# Mutational analysis of a nanobody designed against a bacterial cupin

The target was a bacterial cupin: MKIKNFWFQEDMVPVQLDPMMSRKVLAHSEHMMSVELTMKKGGVAKLHQHVHEQMTYIVEGVFEFEVNGIKKVVKAGDALYMEPNVIHGMRCIESGKLVDIFTPRRDDLL

The starting nanobody, numbered sequentially rather than by an antibody scheme, was: DVQLVESGGGLVQAGGSLGLSCAASGTIFKKYNMGWYRQAPGKQREMVATSLVGGRAAYADSAKGRFTISRDNAKNTVYLQMNSLKPEDTAVYYCNYQPPDPYLPGDDYWGQGTQVTVSS

Structure prediction before any mutation:
Amino acid sequence: MKIKNFWFQEDMVPVQLDPMMSRKVLAHSEHMMSVELTMKKGGVAKLHQHVHEQMTYIVEGVFEFEVNGIKKVVKAGDALYMEPNVIHGMRCIESGKLVDIFTPRRDDLL
Amino acid sequence: DVQLVESGGGLVQAGGSLGLSCAASGTIFKKYNMGWYRQAPGKQREMVATSLVGGRAAYADSAKGRFTISRDNAKNTVYLQMNSLKPEDTAVYYCNYQPPDPYLPGDDYWGQGTQVTVSS
């Protein structure tokens, strides 16, 4: 079995989710995955839940996250943790990017 | 193909109650989050309540404590019980079925809307 240690952006395929939002799977193993979300001002990731544990790092821009009914504004350098099955979502206040890390791997994105 | 039909709208006095329902006609092959949105004249459409696939619900602040969403998966039907209605609840209410996760591509389904008017 071949382990892939290096993942280059030119080999990654963006998926347009709606006019304001696209995602790109970055690196993954069988057990974990990183995903980059790019979002324009006014974009919305509607409230949802999943079994996957999630950490989020804000690369640039300004977002309002709602996690378990609590809304907070986050900006570049901030991070979030979402436990399994927590209801969460967010909206984009200033265009930007964030990186999500999921465990286990989000096979539904592959 | 899925077509959504809302019912239960109408005129009601302030402080009153109204129940909305939305049923899918046609064949449903996917699980959806099912919800209610509303749009008052001159305003943007806003979420009121969402029933997630797993059975949990989320509410807008304006709806908490007054409105209750429920669903019957066997009938592909979502309900909104609205209590303690206020004139500011006057709007067209739209049923919405959406993919369960925003990171999956896929279109929402929307109903035609039902008018709710709350008189003072």

All structures and binding outcomes were computed, and none came from measurement.

## Contacts of CDR2 and CDR3

In round 1, our calculations indicated that L52→T, in the binder's CDR2, strongly disfavored complex formation. Leucine had rested against target Q49 and I87, whereas the mutant could not be placed reliably. The shorter, more polar threonine probably could not reproduce that packing.

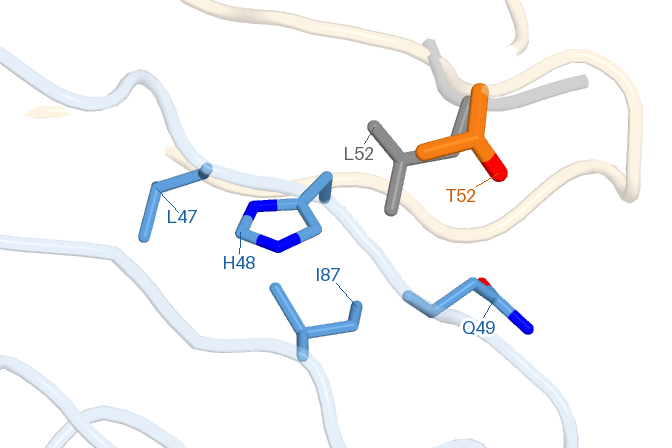
L52→T overlaid on the earlier pose near target Q49 and I87, with the old side chain gray, the new one orange and target residues blue. The close-ups each come from a single predicted structure, whose polar contacts are dashed; the text follows the consensus of the predictions, so the two can differ.

With P102→Y in CDR3, the round 2 binder was predicted to fall far below the baseline. Proline had fitted against target A45 and H48, and tyrosine left the binding mode uncertain, perhaps because its ring was too large for the site.

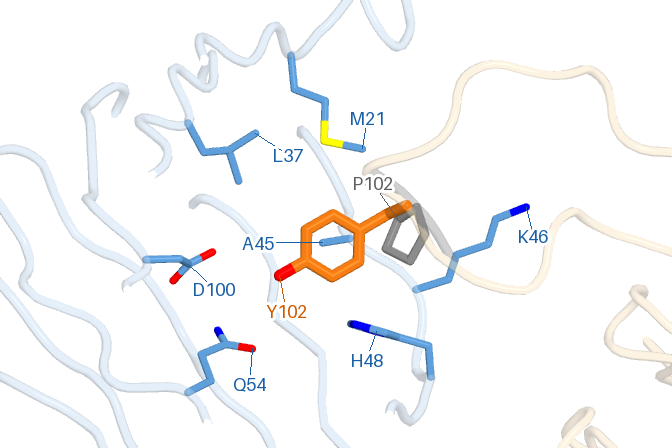
P102→Y among target M21, L37, A45 and H48.

When A58→T was modeled in CDR2 in round 3, the complex was destabilized. Alanine had only grazed target L47, and the mutant had no dependable pose. So marginal a contact did not explain the loss. The starting design remained the baseline.

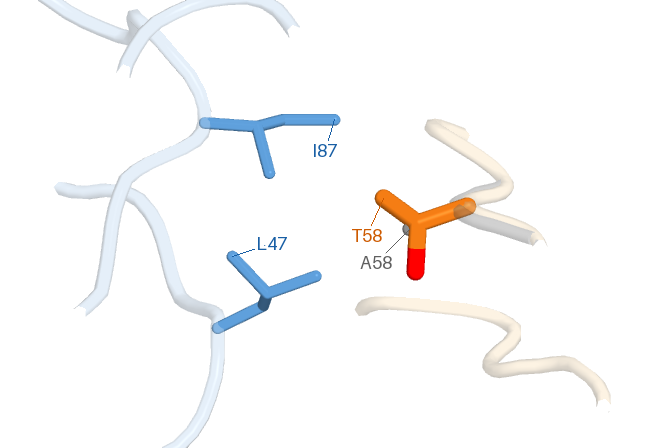
A58→T overlaid on the earlier pose beside target L47 and I87.

## CDR3 near target R23 and R106

Calculations in round 4 indicated that Y103→L favored complex formation, and the mutant became the baseline. Tyrosine had packed against target V35, L37, D100, F102 and L109 and hydrogen-bonded to D100. Leucine gave up V35 and D100 but kept the other contacts, including a backbone hydrogen bond to target R23, against which it now also packed. Elsewhere, binder Q98 gained contact with target K46. This largely nonpolar patch seemed to suit a compact aliphatic side chain.

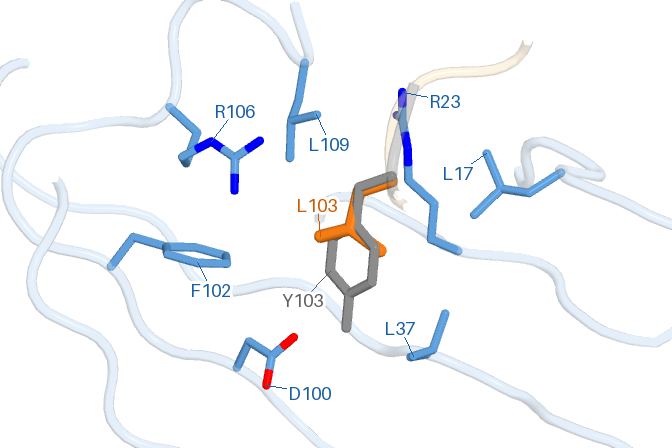
Y103→L among target R23, L37, D100, F102 and L109.

Carrying L103→H, the round 5 binder was expected to underperform the new baseline. Histidine retained the bond to target R23 and restored one to D100, but no longer packed against R23 or L37. Binder L104 also lost contact with target D108. Since both residues that bonded to D100 fared worse than leucine, nonpolar fit appeared to matter more than that bond.

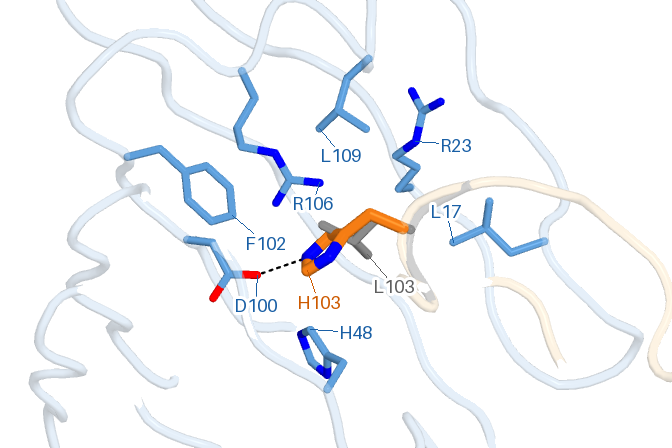
L103→H among target R23, D100, F102 and L109.

Modeling D101→L in round 6 destabilized the complex. Aspartate had formed a salt bridge with target R106, despite lying near the like charge of target D108. With leucine, the binder adopted a different pose, in which this residue contacted target H48, H50 and R106 and made a backbone hydrogen bond to R23. These contacts apparently did not repay the lost charge pair, although the rearrangement complicated that inference.

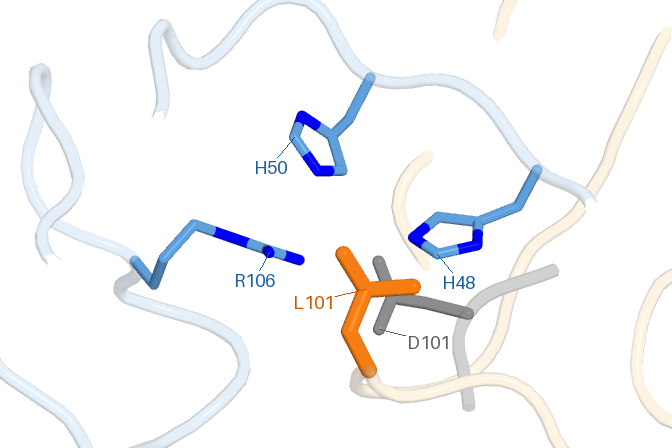
D101→L beside target H48, H50 and R106.

## The CDRs along the target's loops and neighboring strands

In round 7, our calculations indicated that R56→Y, in CDR2, disfavored complex formation. Both residues lay against target I87, but only arginine hydrogen-bonded to the backbone of target N85. Loss of that polar anchor was a plausible cause.

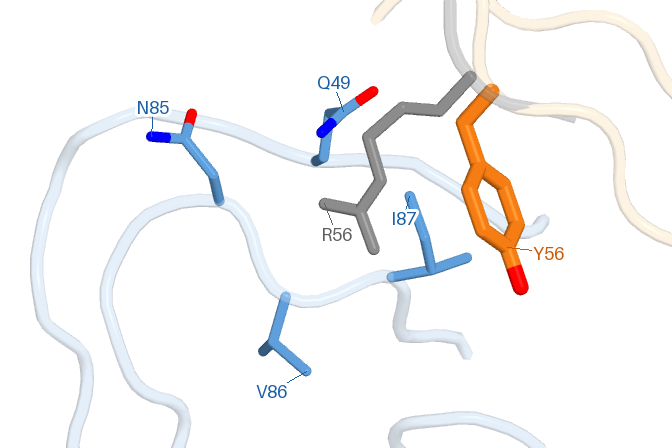
R56→Y beside target Q49, N85 and I87.

With L52→D in CDR2, the round 8 binder was predicted to trail the baseline by a wide margin. Leucine had nestled against target H48, Q49 and I87, and no convincing arrangement emerged for aspartate. Partly burying a carboxylate there would probably carry a high desolvation cost.

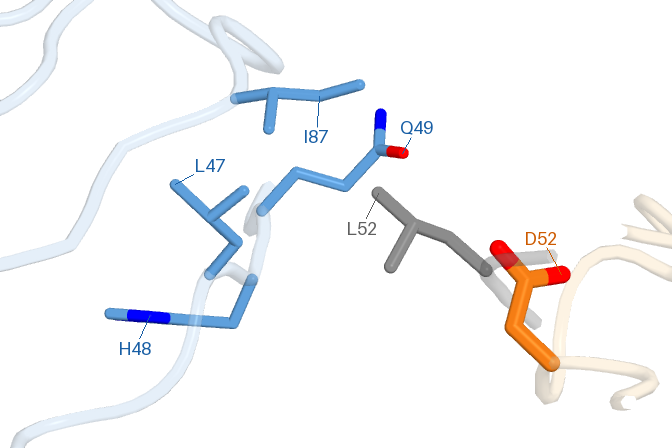
L52→D beside target H48, Q49 and I87.

When P102→V was modeled in CDR3 in round 9, the complex was greatly destabilized. Proline's fit against target A45 and H48 gave way to an ill-defined pose. As small, nonpolar valine fared badly just as tyrosine had, bulk alone was an unlikely explanation. Proline's ring shape or its restraint of the backbone probably mattered.

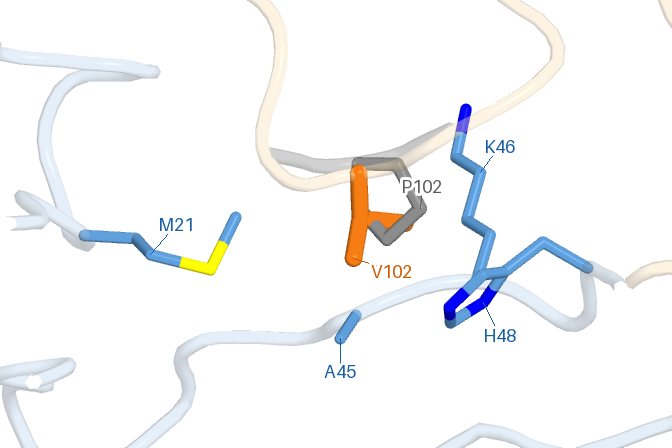
P102→V beside target A45 and H48.

Calculations in round 10 indicated that P105→Y, also in CDR3, strongly disfavored association. Proline had contacted L17 on a target strand, whereas the mutant could not be positioned with confidence. Tyrosine may have crowded the site or altered the loop's shape.

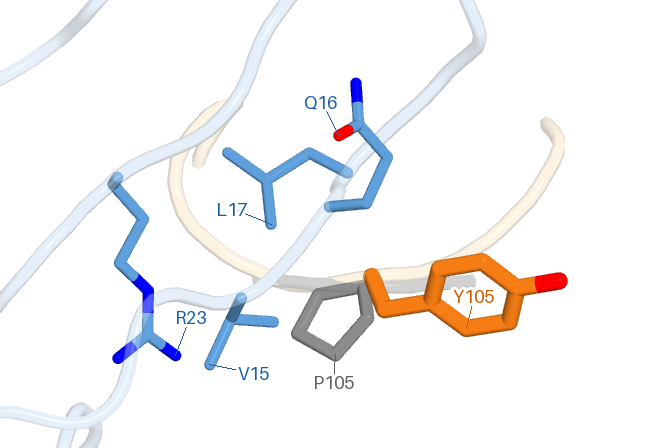
P105→Y near target V15, L17 and R23.

With R56→T in CDR2, the round 11 binder was expected to track the baseline closely, and the mutation was not retained. Threonine kept the contact with target I87 and hydrogen-bonded to Q49 in place of N85, while binder A58 also came against I87. Taken with the tyrosine result, this suggested that position 56 benefited from a hydrogen bond but did not need a positive charge.

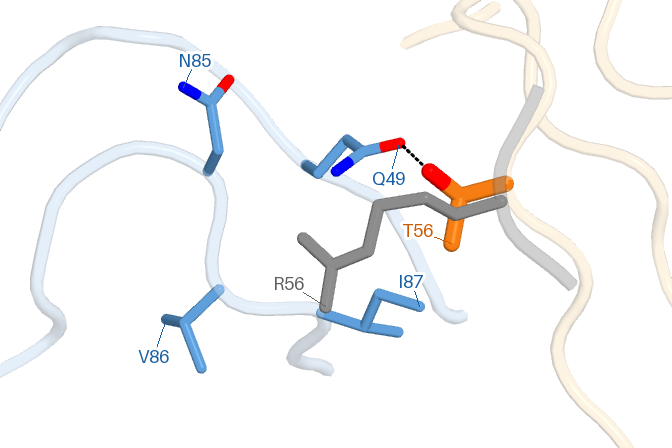
R56→T beside target Q49, N85 and I87.

Modeling P100→R in CDR3 in round 12 severely destabilized the complex. Proline had merely brushed target H48 and Q49, yet the mutant lacked a credible binding mode. Direct contacts explained little, so this proline may have served to shape the loop.

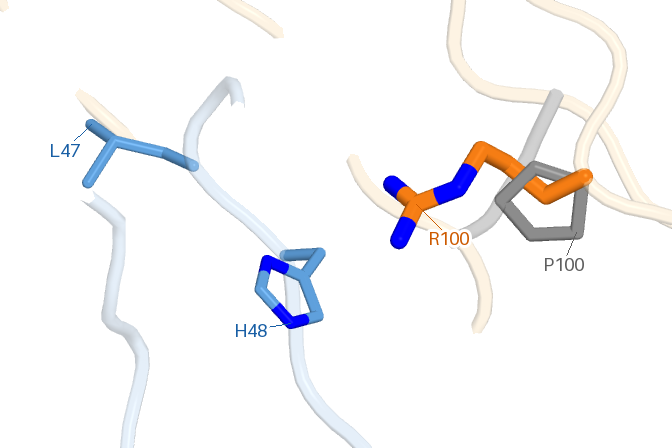
P100→R overlaid on the earlier pose near target L47 and H48.

Round 13 repeated L52→T, now alongside L103, and our calculations again indicated that it strongly disfavored complex formation. No reliable pose replaced leucine's packing against target H48, Q49 and I87. The improvement in CDR3 evidently had not made this CDR2 residue dispensable.

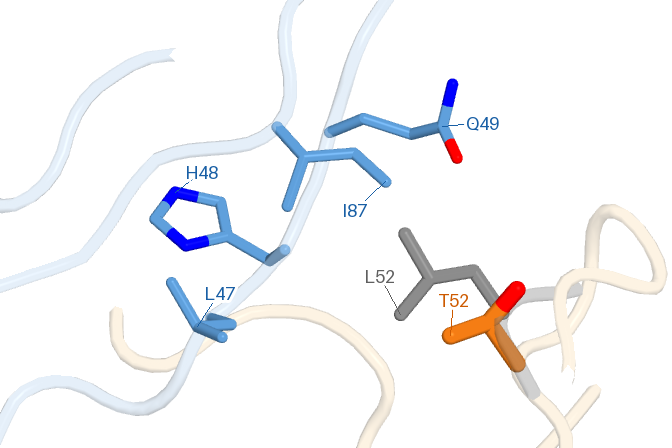
L52→T beside target H48, Q49 and I87.

Carrying L52→R, the round 14 binder was predicted to perform far worse than the baseline. The same leucine contacts gave way to another uncertain placement. Polar, acidic and basic replacements had all fared poorly, pointing to a need for a well-fitted hydrophobic side chain.

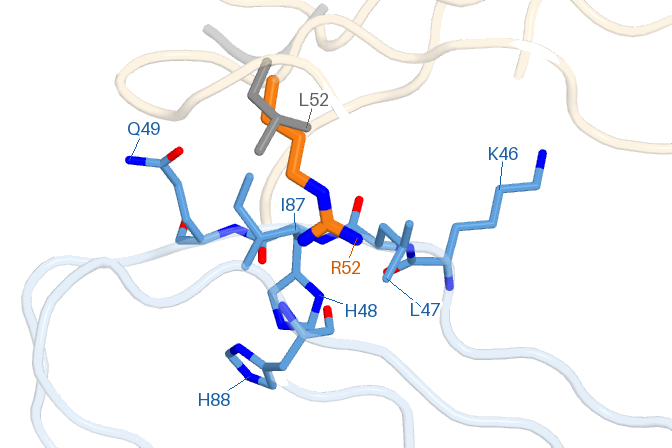
L52→R overlaid on the earlier pose near target H48, Q49 and I87.

## Positions facing target Q49 and K46

When G54→Q was modeled in CDR2 in round 15, the complex was stabilized, and the mutation joined the baseline. Glycine had made no persistent contact, whereas glutamine lay against target Q49 and hydrogen-bonded to its backbone. The long amide side chain apparently bridged a gap that glycine left open.

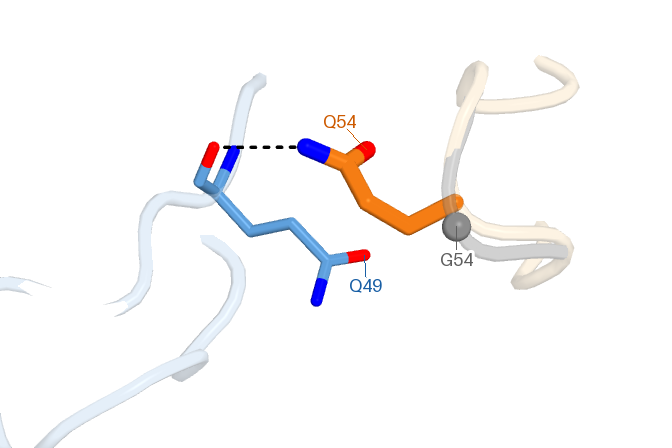
G54→Q beside target Q49.

Calculations in round 16 indicated that Q98→G, in CDR3, favored complex formation, and it too was carried forward. Glutamine's packing against target K46 disappeared, and glycine made no lasting contact, but binder N96 gained a hydrogen bond to that lysine. Removing the side chain may have cleared the way for this polar interaction.

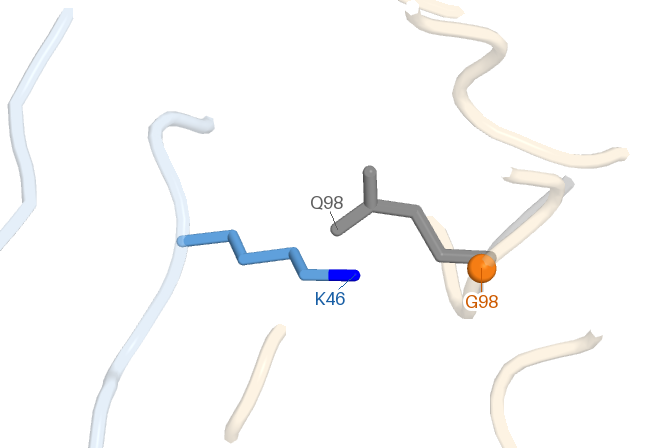
Q98→G beside target K46.

With the CDR2 reversion Q54→G, the round 17 binder was expected to underperform the baseline, so glutamine stayed. Both the packing and the hydrogen bond to target Q49 were lost, and a new contact between binder P105 and target V15 apparently did not compensate. This supported a contribution from binder Q54 that persisted alongside G98.

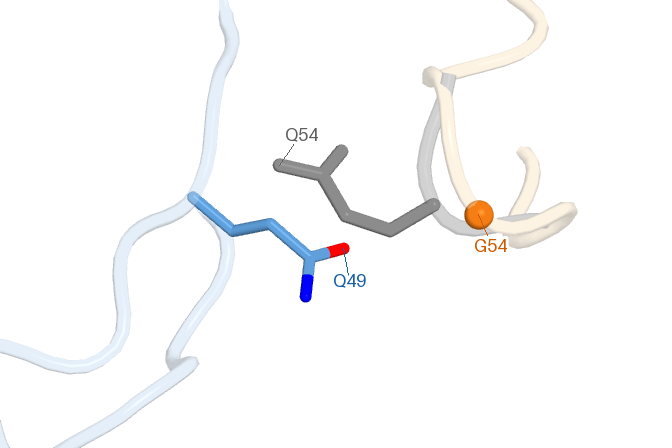
Q54→G beside target Q49.

## The interface as a whole

The best design, from round 16, combined G54→Q, Q98→G and Y103→L. It was predicted to bind far better than the starting nanobody, through a confidently modeled interface.

Its sequence was: DVQLVESGGGLVQAGGSLGLSCAASGTIFKKYNMGWYRQAPGKQREMVATSLVQGRAAYADSAKGRFTISRDNAKNTVYLQMNSLKPEDTAVYYCNYGPPDPLLPGDDYWGQGTQVTVSS

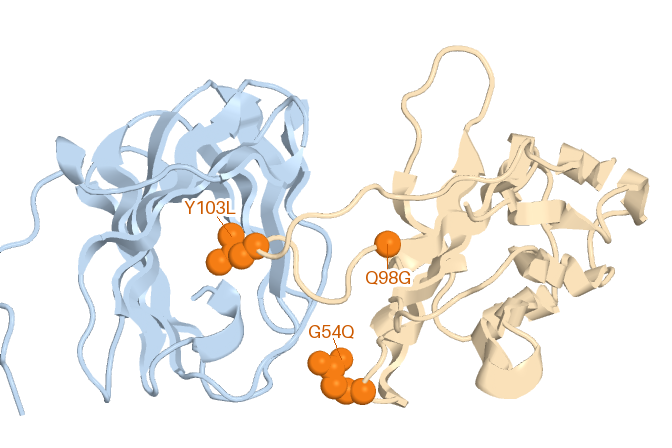
The whole final complex, with the target pale blue, the binder pale orange and side chains that differ from the start shown as orange spheres.

In CDR2, the predictions favored a hydrophobic leucine at position 52 against target H48, Q49 and I87. They also favored glutamine at 54, reaching the backbone of target Q49, and a residue at 56, arginine or threonine, that both contacted target I87 and formed a hydrogen bond.

In CDR3, they favored aspartate at 101 opposite target R106, proline at 102 against target A45 and H48, and aliphatic leucine at 103 among target R23, L37, F102 and L109. Glycine was preferred to glutamine at 98, with target K46 engaged by a hydrogen bond from binder N96 and a salt bridge from binder D108, neither of which was itself mutated.

The predictions disfavored polar or charged residues at binder position 52, tyrosine at 56, threonine at 58, leucine at 101 and polar aromatic rings at 103. Every tested replacement of binder P100, P102 or P105 carried a large computed penalty, even where the proline hardly met the target.